# Designing a minibinder against a DUF3189 family protein

The target was a DUF3189 family protein from a Syntrophomonadaceae bacterium.

Target sequence: MKILMVGKTGVFDTLAVALGYLNQTDIACYSYFGDLATEKARRILEVGEEQGHKVFIVNHKNPRIIMEINHELATLSGLGEQESLQVIPLSIAGENLSWLLIKLASLPLLGKLFLNWAKRRTQNRLPFLLKLGQDLYRNYAVNSRERKEMIAAAKPIHK

Starting binder: MSEDEALEKLLESFEKRVEKEKNPEKAFFILRDFVGLLILSGASPEFVERFFEESFEFLERFLR

In silico complex, binder last:
């Protein structure tokens, strides 16, 4: 199963949510964390895999548009039954300020200050962002597994 | 649906989104979005290539 998380701040807040989904905590281990060039390229990045779920991230100013395009692909291309891709448009509290800081990070004189502020903001909010990712994992992976385990644990009633 | 019909309808969706975009400089990001999603969805390399060629040709005419 492939999960594509779409947020306004791809290698910032969106990455942190993806780590929570993957039950990871160390955002500094990702070399592209807070990398402005990577963020501006708007590339889809594979973050990791947990229990057969591959997690990808991408940034978009309006994350729901990526979900809309994926829905069209699923209905029009004949791929809707073949590969399981779930697009999750994220609405992250406080992300608009982070997005603004990242936009200001392109300024020639003060850009590094705003970039450092955006990175610090993601790190300071990491417990919150990781929790969001963990909750998403429960909704897409654990709940499905729990349902299967409940069915499998059901025993025939005697007589 | 045939691969040709799927490609045709997908190109219509792409073209409509490009035409709806008031900033044609962002049209290439729309192309990247479509191609990226096609690849993740497991579309064949041949289908992705056909889509890219026709969509890029449209962009060249649209941005002229």
């Amino acid at each position: 199963m492939k999960i594509l998380m779409v947020g306004k701040t791809g290698v910032f807040d969106t990455l942190a949510v993806a780590l929570g989904y993957l039950n990871q905590t160390d955002i500094a281990c990702y070399s592209y964390f807070g990398d402005l060039a990577t963020e501006k390229a708007r590339r889809i990045l594979e973050v990791g895999e947990e229990q057969g779920h591959k997690v990808f991230i991408v940034n978009h100013k309006n994350p729901r548009i990526i979900m809309e395009i994926n829905h069209e692909l699923a209905t029009l291309s004949g791929l809707g039954e073949q590969e399981s891709l779930q697009v999750i448009p994220l609405s992250i509290a406080g992300e608009n300020l982070s997005w603004l800081l990242i936009k200001l990070a392109s300024l020639p004189l003060l850009g590094k200050l705003f970039l450092n502020w955006a990175k610090r903001r993601t790190q300071n909010r990491l417990p919150f962002l990781l929790k969001l990712g963990q909750d998403l994992y429960r909704n897409y992976a654990v709940n499905s597994r729990e349902r299967k385990e409940m069915i499998a644990a059901a025993k025939p009633i005697h007589k | 649906m045939s691969e040709d019909e799927a490609l045709e309808k997908l190109l219509e969706s792409f073209e409509k989104r490009v035409e709806k975009e008031k900033n044609p400089e962002k049209a290439f990001f729309i192309l990247r979005d479509f191609v990226g999603l096609l690849i993740l969805s497991g579309a064949s390399p041949e289908f992705v290539e056909r889509f890219f060629e026709e969509s890029f040709e449209f962009l060249e005419r649209f941005l002229r």

Every structure and binding effect described here was computed, and none was measured.

## 1. Candidate L38Y

The binder's L38, in helix 2, packed against target L73. With tyrosine there, predicted binding was worse than for the starting sequence, which remained the working design. Y38 still rested on L73, so the contacts did not explain the loss, though the ring may have been too bulky.

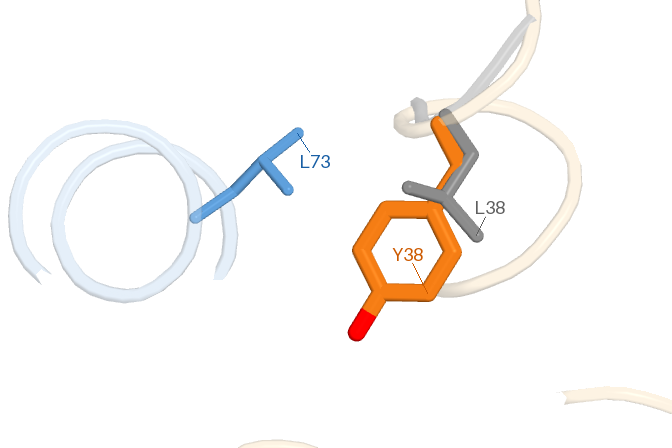
L38Y beside target L73, with the old side chain gray, the new one orange and target residues blue. Dashes in these pictures mark polar contacts in a single prediction; the description keeps to bonds found in a majority of the models.

## 2. Candidate I30L + S41V

In binder helix 2, I30 had no steady target contact, and S41 only grazed target N70, L79 and L85. The pair increased predicted affinity and entered the working design.

L30 brushed target I69, while V41 packed against target L85 and formed a backbone-to-backbone hydrogen bond with target E83. Valine plausibly suited its leucine neighbor better than polar serine had, although neither replacement was tested alone.

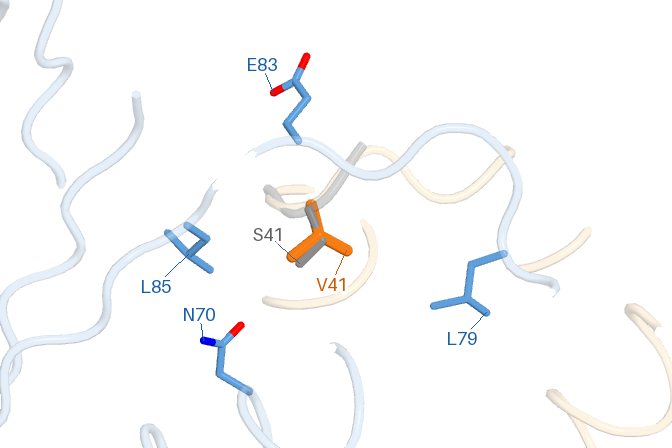
S41V with target N70, L79, E83 and L85.

## 3. Candidate L37F + L40R

Binder L37 lay against I66 and I69 on a target helix. Further along helix 2, L40 nestled among target K2, L4, I44, F56 and L85, its backbone hydrogen-bonded to K2. This candidate was predicted to bind far more weakly than the working design and was dropped.

No reliable bound structure emerged. Burying arginine's charge in a largely hydrophobic pocket would be costly, and phenylalanine may also have crowded the target helix.

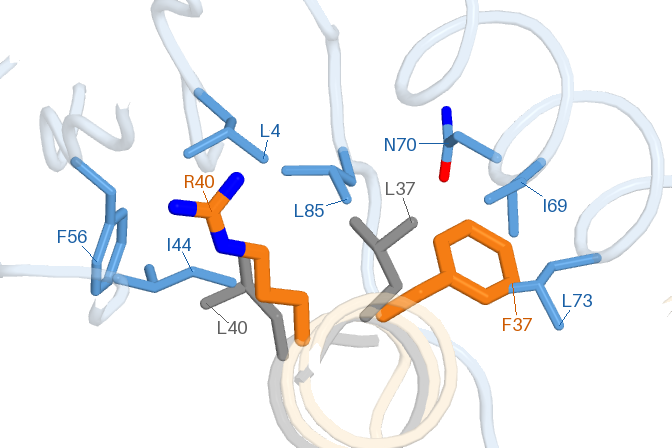
L37F + L40R laid onto the earlier design's pose, near target L4, I44, F56, I69 and L85.

## 4. Candidate L37M + V41D

These replacements removed binder L37 from target I66 and I69, and binder V41 from target L85 and E83. The computed outcome was a large loss, leaving the working design unchanged.

The candidate could not be placed with confidence. Methionine is a fairly mild substitute for leucine, so suspicion fell more on aspartate, which would bring a negative charge to a hydrophobic contact near acidic E83.

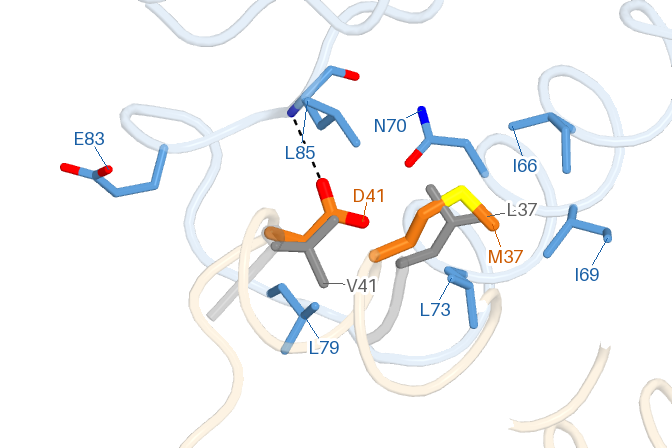
L37M + V41D with target I66, I69, E83 and L85.

## 5. Candidate L37Y + G42I

Binder L37 sat on target I66 and I69, while G42, in the loop after helix 2, lightly touched target L79 and E81. The prediction was sharply reduced binding, and neither replacement was kept.

The binding arrangement was again uncertain. Tyrosine may have been too large, or the loop may have needed a backbone shape that glycine adopts easily and isoleucine does not.

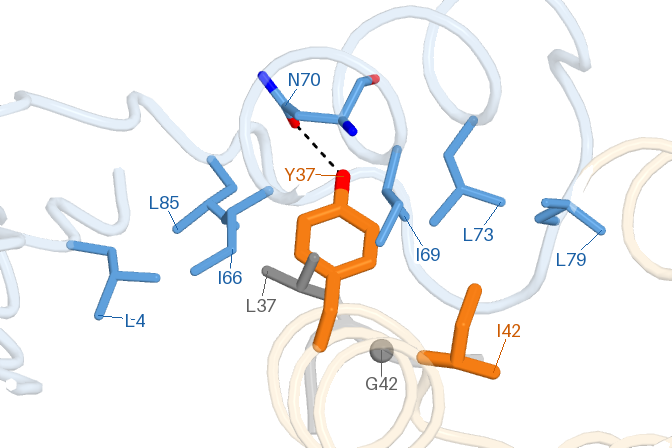
L37Y + G42I with target I66, I69, L73 and L79.

## 6. Candidate E3L + A6Q + L40R

In binder helix 1, E3 skimmed target G78 and A6 packed against target L76. Binder L40 filled the pocket around target L4, F56 and L85. Against the working design, the candidate was predicted to be far worse and was discarded.

It yielded no trustworthy complex. Both candidates containing L40R had now fared this way, suggesting that the pocket disfavored arginine, though the accompanying replacements could have contributed.

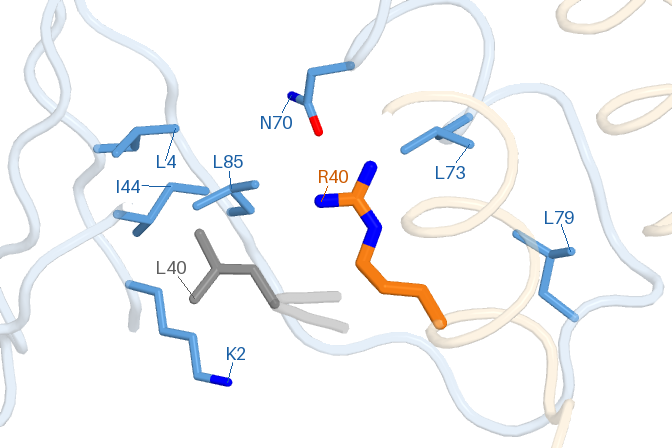
L40R laid onto the earlier design's pose, near target K2, L4, I44 and L85.

## 7. Candidate E3Y

Binder E3 made only glancing contact with G78 in a target loop. Tyrosine left predicted affinity about the same, so the working design kept glutamate. Y3 was equally marginal against G78, and a large ring presumably offered little without a surface to cover.

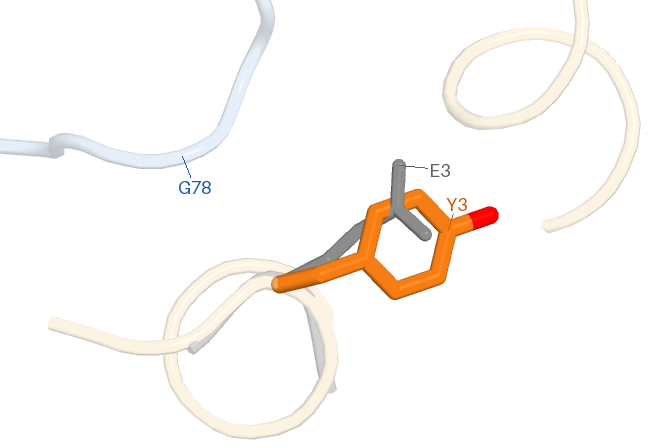
E3Y beside target G78.

## 8. Candidate M1I + G36K

The binder's M1 packed against target L76 and made a backbone hydrogen bond to target S77. G36, in helix 2, just reached target I44. All told, the variant was expected to bind more weakly and was set aside.

K36 packed against I44 and hydrogen-bonded to the backbone of target R42, but I1 only brushed target L76 and G78. Binder F29 also lost its packing on R42, and binder R32 its hydrogen bond to the backbone of target A41. Lysine's new contacts apparently did not repay these losses.

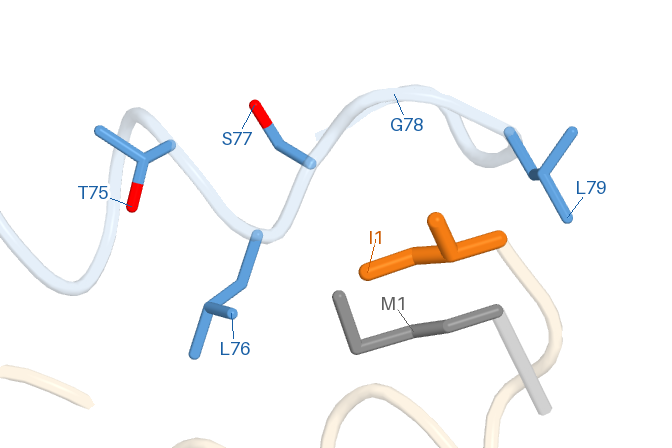
M1I with target L76, S77 and G78.

## 9. Candidate F29D

F29, in binder helix 2, leaned against R42 in a target loop. The predicted outcome for aspartate was a gain, and F29D joined the working design.

D29 formed a salt bridge with R42. Since this replacement came alone, it earned the credit, probably because the arginine was better served by an opposite charge than by an aromatic ring.

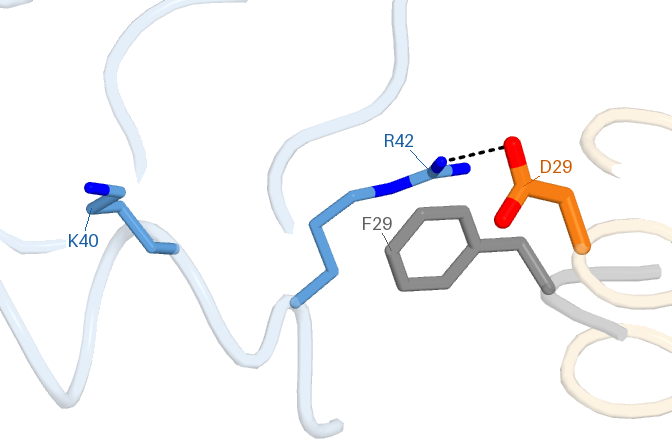
F29D with target K40 and R42.

## 10. Candidate E3Q + L37A

Binder E3 grazed target G78, and binder L37 covered target I66 and I69. Replacing both reduced predicted binding, so the working design stood.

Q3 remained peripheral, while A37 made only faint contact with target I69 and L73. Binder D33 also lost its packing against I66. Given that position 3 had tolerated tyrosine, the likelier cause was alanine leaving a hydrophobic surface poorly covered.

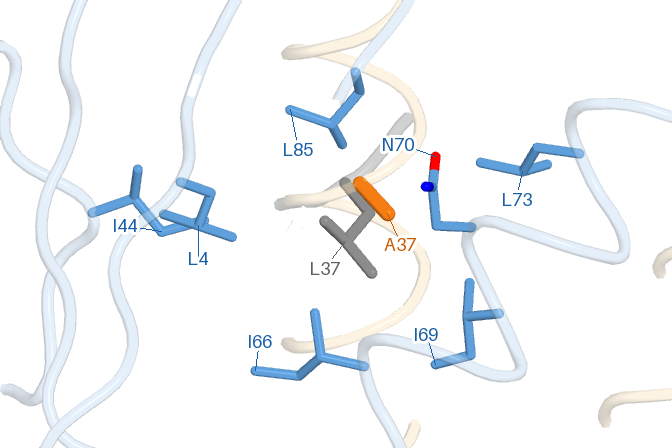
L37A with target I66, I69 and L73.

## 11. Candidate D33Q + S44G

D33, in binder helix 2, hydrogen-bonded to target H60 and packed against target I66. Binder loop residue S44 shared a backbone hydrogen bond with target L79. The candidate came out worse in the calculations and was not kept.

Q33 retained the I66 contact but lost the bond to H60, and G44 merely brushed L79. Either loss could have mattered, and glycine may also have loosened the loop.

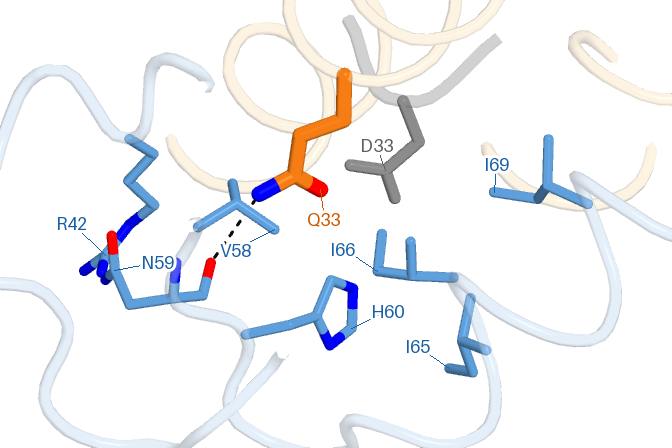
D33Q with target R42, H60 and I66.

## 12. Candidate K9F + V41D

K9, in binder helix 1, rested on target L76. Binder V41 packed against target L73 and L85 and bonded through its backbone to target E83. The pair greatly decreased predicted affinity and went no further.

F9 still met L76, but D41 kept only the L85 contact, and the salt bridge from binder D29 to target R42 disappeared. Both candidates carrying V41D had suffered heavily, consistent with a site unsuited to negative charge, although V41D was never isolated.

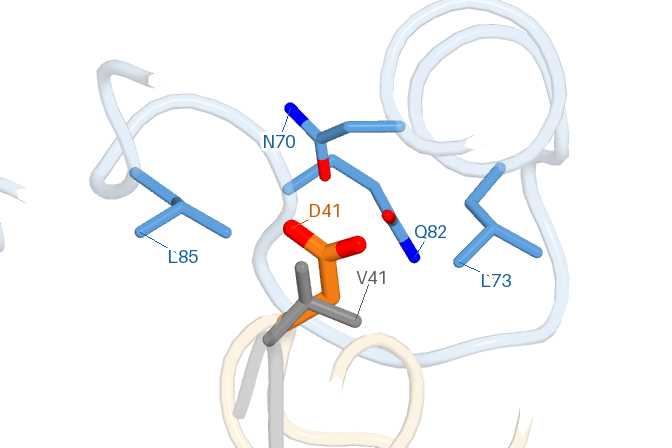
V41D with target N70, L73, Q82 and L85.

## 13. Candidate L40G + S44Q

Binder L40 occupied the pocket formed by target K2, L4, I44, F56 and L85, while binder S44 made its backbone bond to target L79. This variant was predicted to bind much more weakly, and the working design stayed as it was.

G40 preserved the backbone hydrogen bond to K2 but lost all of leucine's packing, and Q44 scarcely reached L79. The emptied pocket was the most plausible cause, with glycine perhaps also destabilizing helix 2.

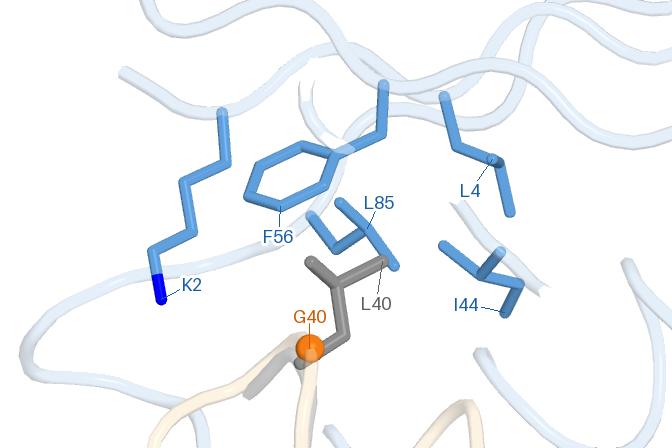
L40G with target K2, L4, I44, F56 and L85.

## 14. Candidate L38A + A43I

Binder L38 packed against target L73 and L79, while A43, in the binder's loop, only grazed L79. The computed result was a gain, and both replacements entered the working design.

A38 still touched L73, and I43 packed against target L79 and Q82. In binder helix 1, A6 shifted from target L76 to L79, and K9 gained a hydrogen bond to target T75. Shrinking one side chain may have made room for enlarging the other, an interpretation that also fitted the earlier loss with bulky Y38.

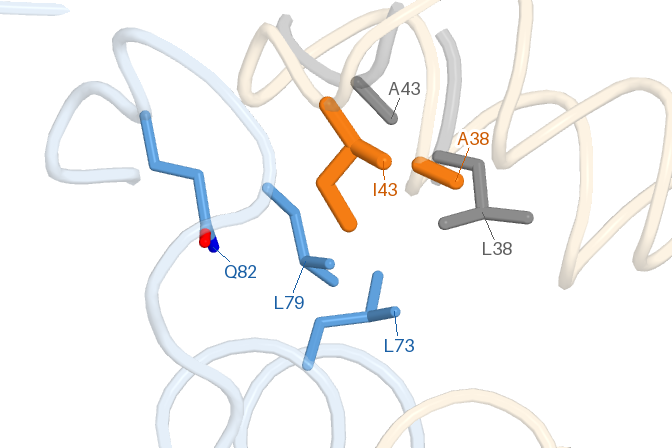
L38A + A43I with target L73, L79 and Q82.

## 15. Candidate S13D + D33Q

S13, in binder helix 1, lightly touched target E72, and binder D33 engaged target H60 and I66. The prediction was reduced binding, so neither replacement was carried forward.

Q33 kept both interactions this time, while D13 pressed a negative charge against E72. Repulsion was a reasonable explanation, but D33Q had now appeared in two weaker candidates and could not be cleared.

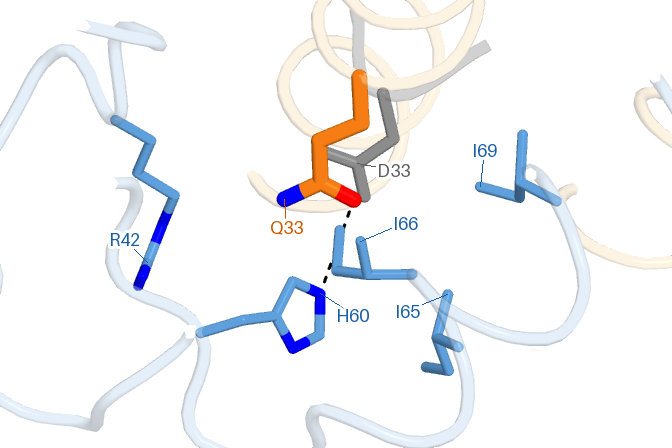
D33Q with target R42, H60 and I66.

## 16. Candidate R17K + F34Y + S44P

R17, in binder helix 1, formed a salt bridge with target E68. Binder F34 packed against target I69, and binder S44 bonded through its backbone to target L79. Compared with the working design, predicted binding was better, and all three replacements were adopted.

K17 formed salt bridges with target E68 and E72. Y34 kept the I69 contact and added a hydrogen bond to E72. P44 packed against L79 in place of the backbone bond, which was therefore probably dispensable. Better pairing with the glutamates and a stiffer loop could each have helped, but their contributions were not separated.

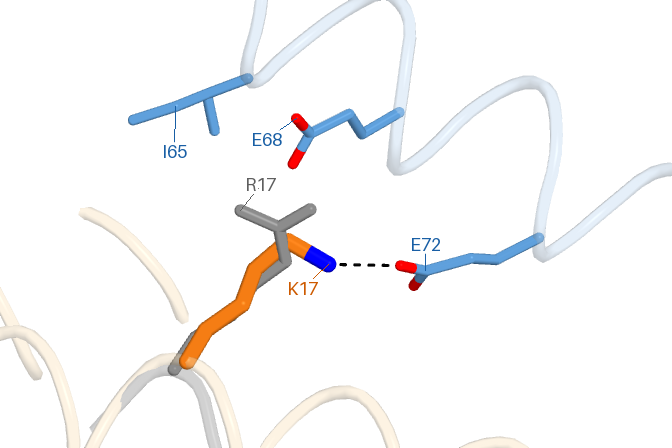
R17K with target I65, E68 and E72.

## The final design and what the target wants

The best design overall carried R17K + F29D + I30L + F34Y + L38A + S41V + A43I + S44P. It was predicted to bind far better than the starting binder, with a confidently modelled interface.

Final binder: MSEDEALEKLLESFEKKVEKEKNPEKAFDLLRDYVGLAILVGIPPEFVERFFEESFEFLERFLR

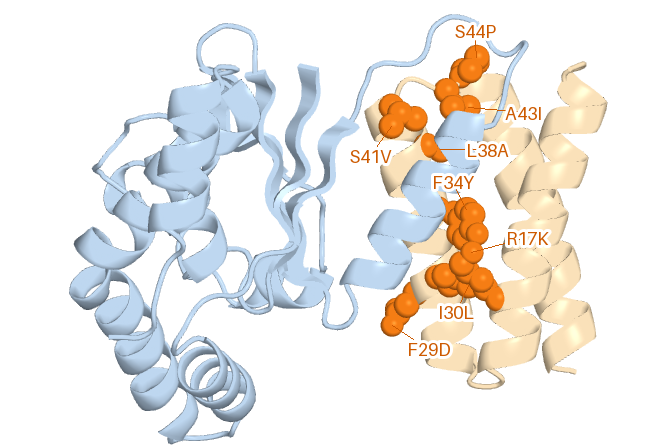
The whole final complex, with the target pale blue, the binder pale orange and side chains that differ from the start as orange spheres.

The predictions favored a hydrophobic center carried by binder helix 2: L37 against target I66 and I69, L40 against target I44, F56 and L85, and V41 against target L73 and L85. Beside it, they favored a small residue at binder position 38 paired with isoleucine at 43, and accommodated proline at 44 against target L79.

Around that center, the predictions favored complementary polar groups. The clearest case was binder D29 opposite target R42. Binder K17 and Y34 suited target E68 and E72, and D33 was worth retaining near target H60. Binder position 3 appeared tolerant.

The predictions argued against charge at binder positions 40 and 41, shrinking L37 or L40, tyrosine at 38, and an acid at 13 facing target E72. Every candidate that replaced L37 fared worse, including those with aromatic rings there. Apart from tyrosine at 38, these warnings rested on combined replacements, so each remained an inference.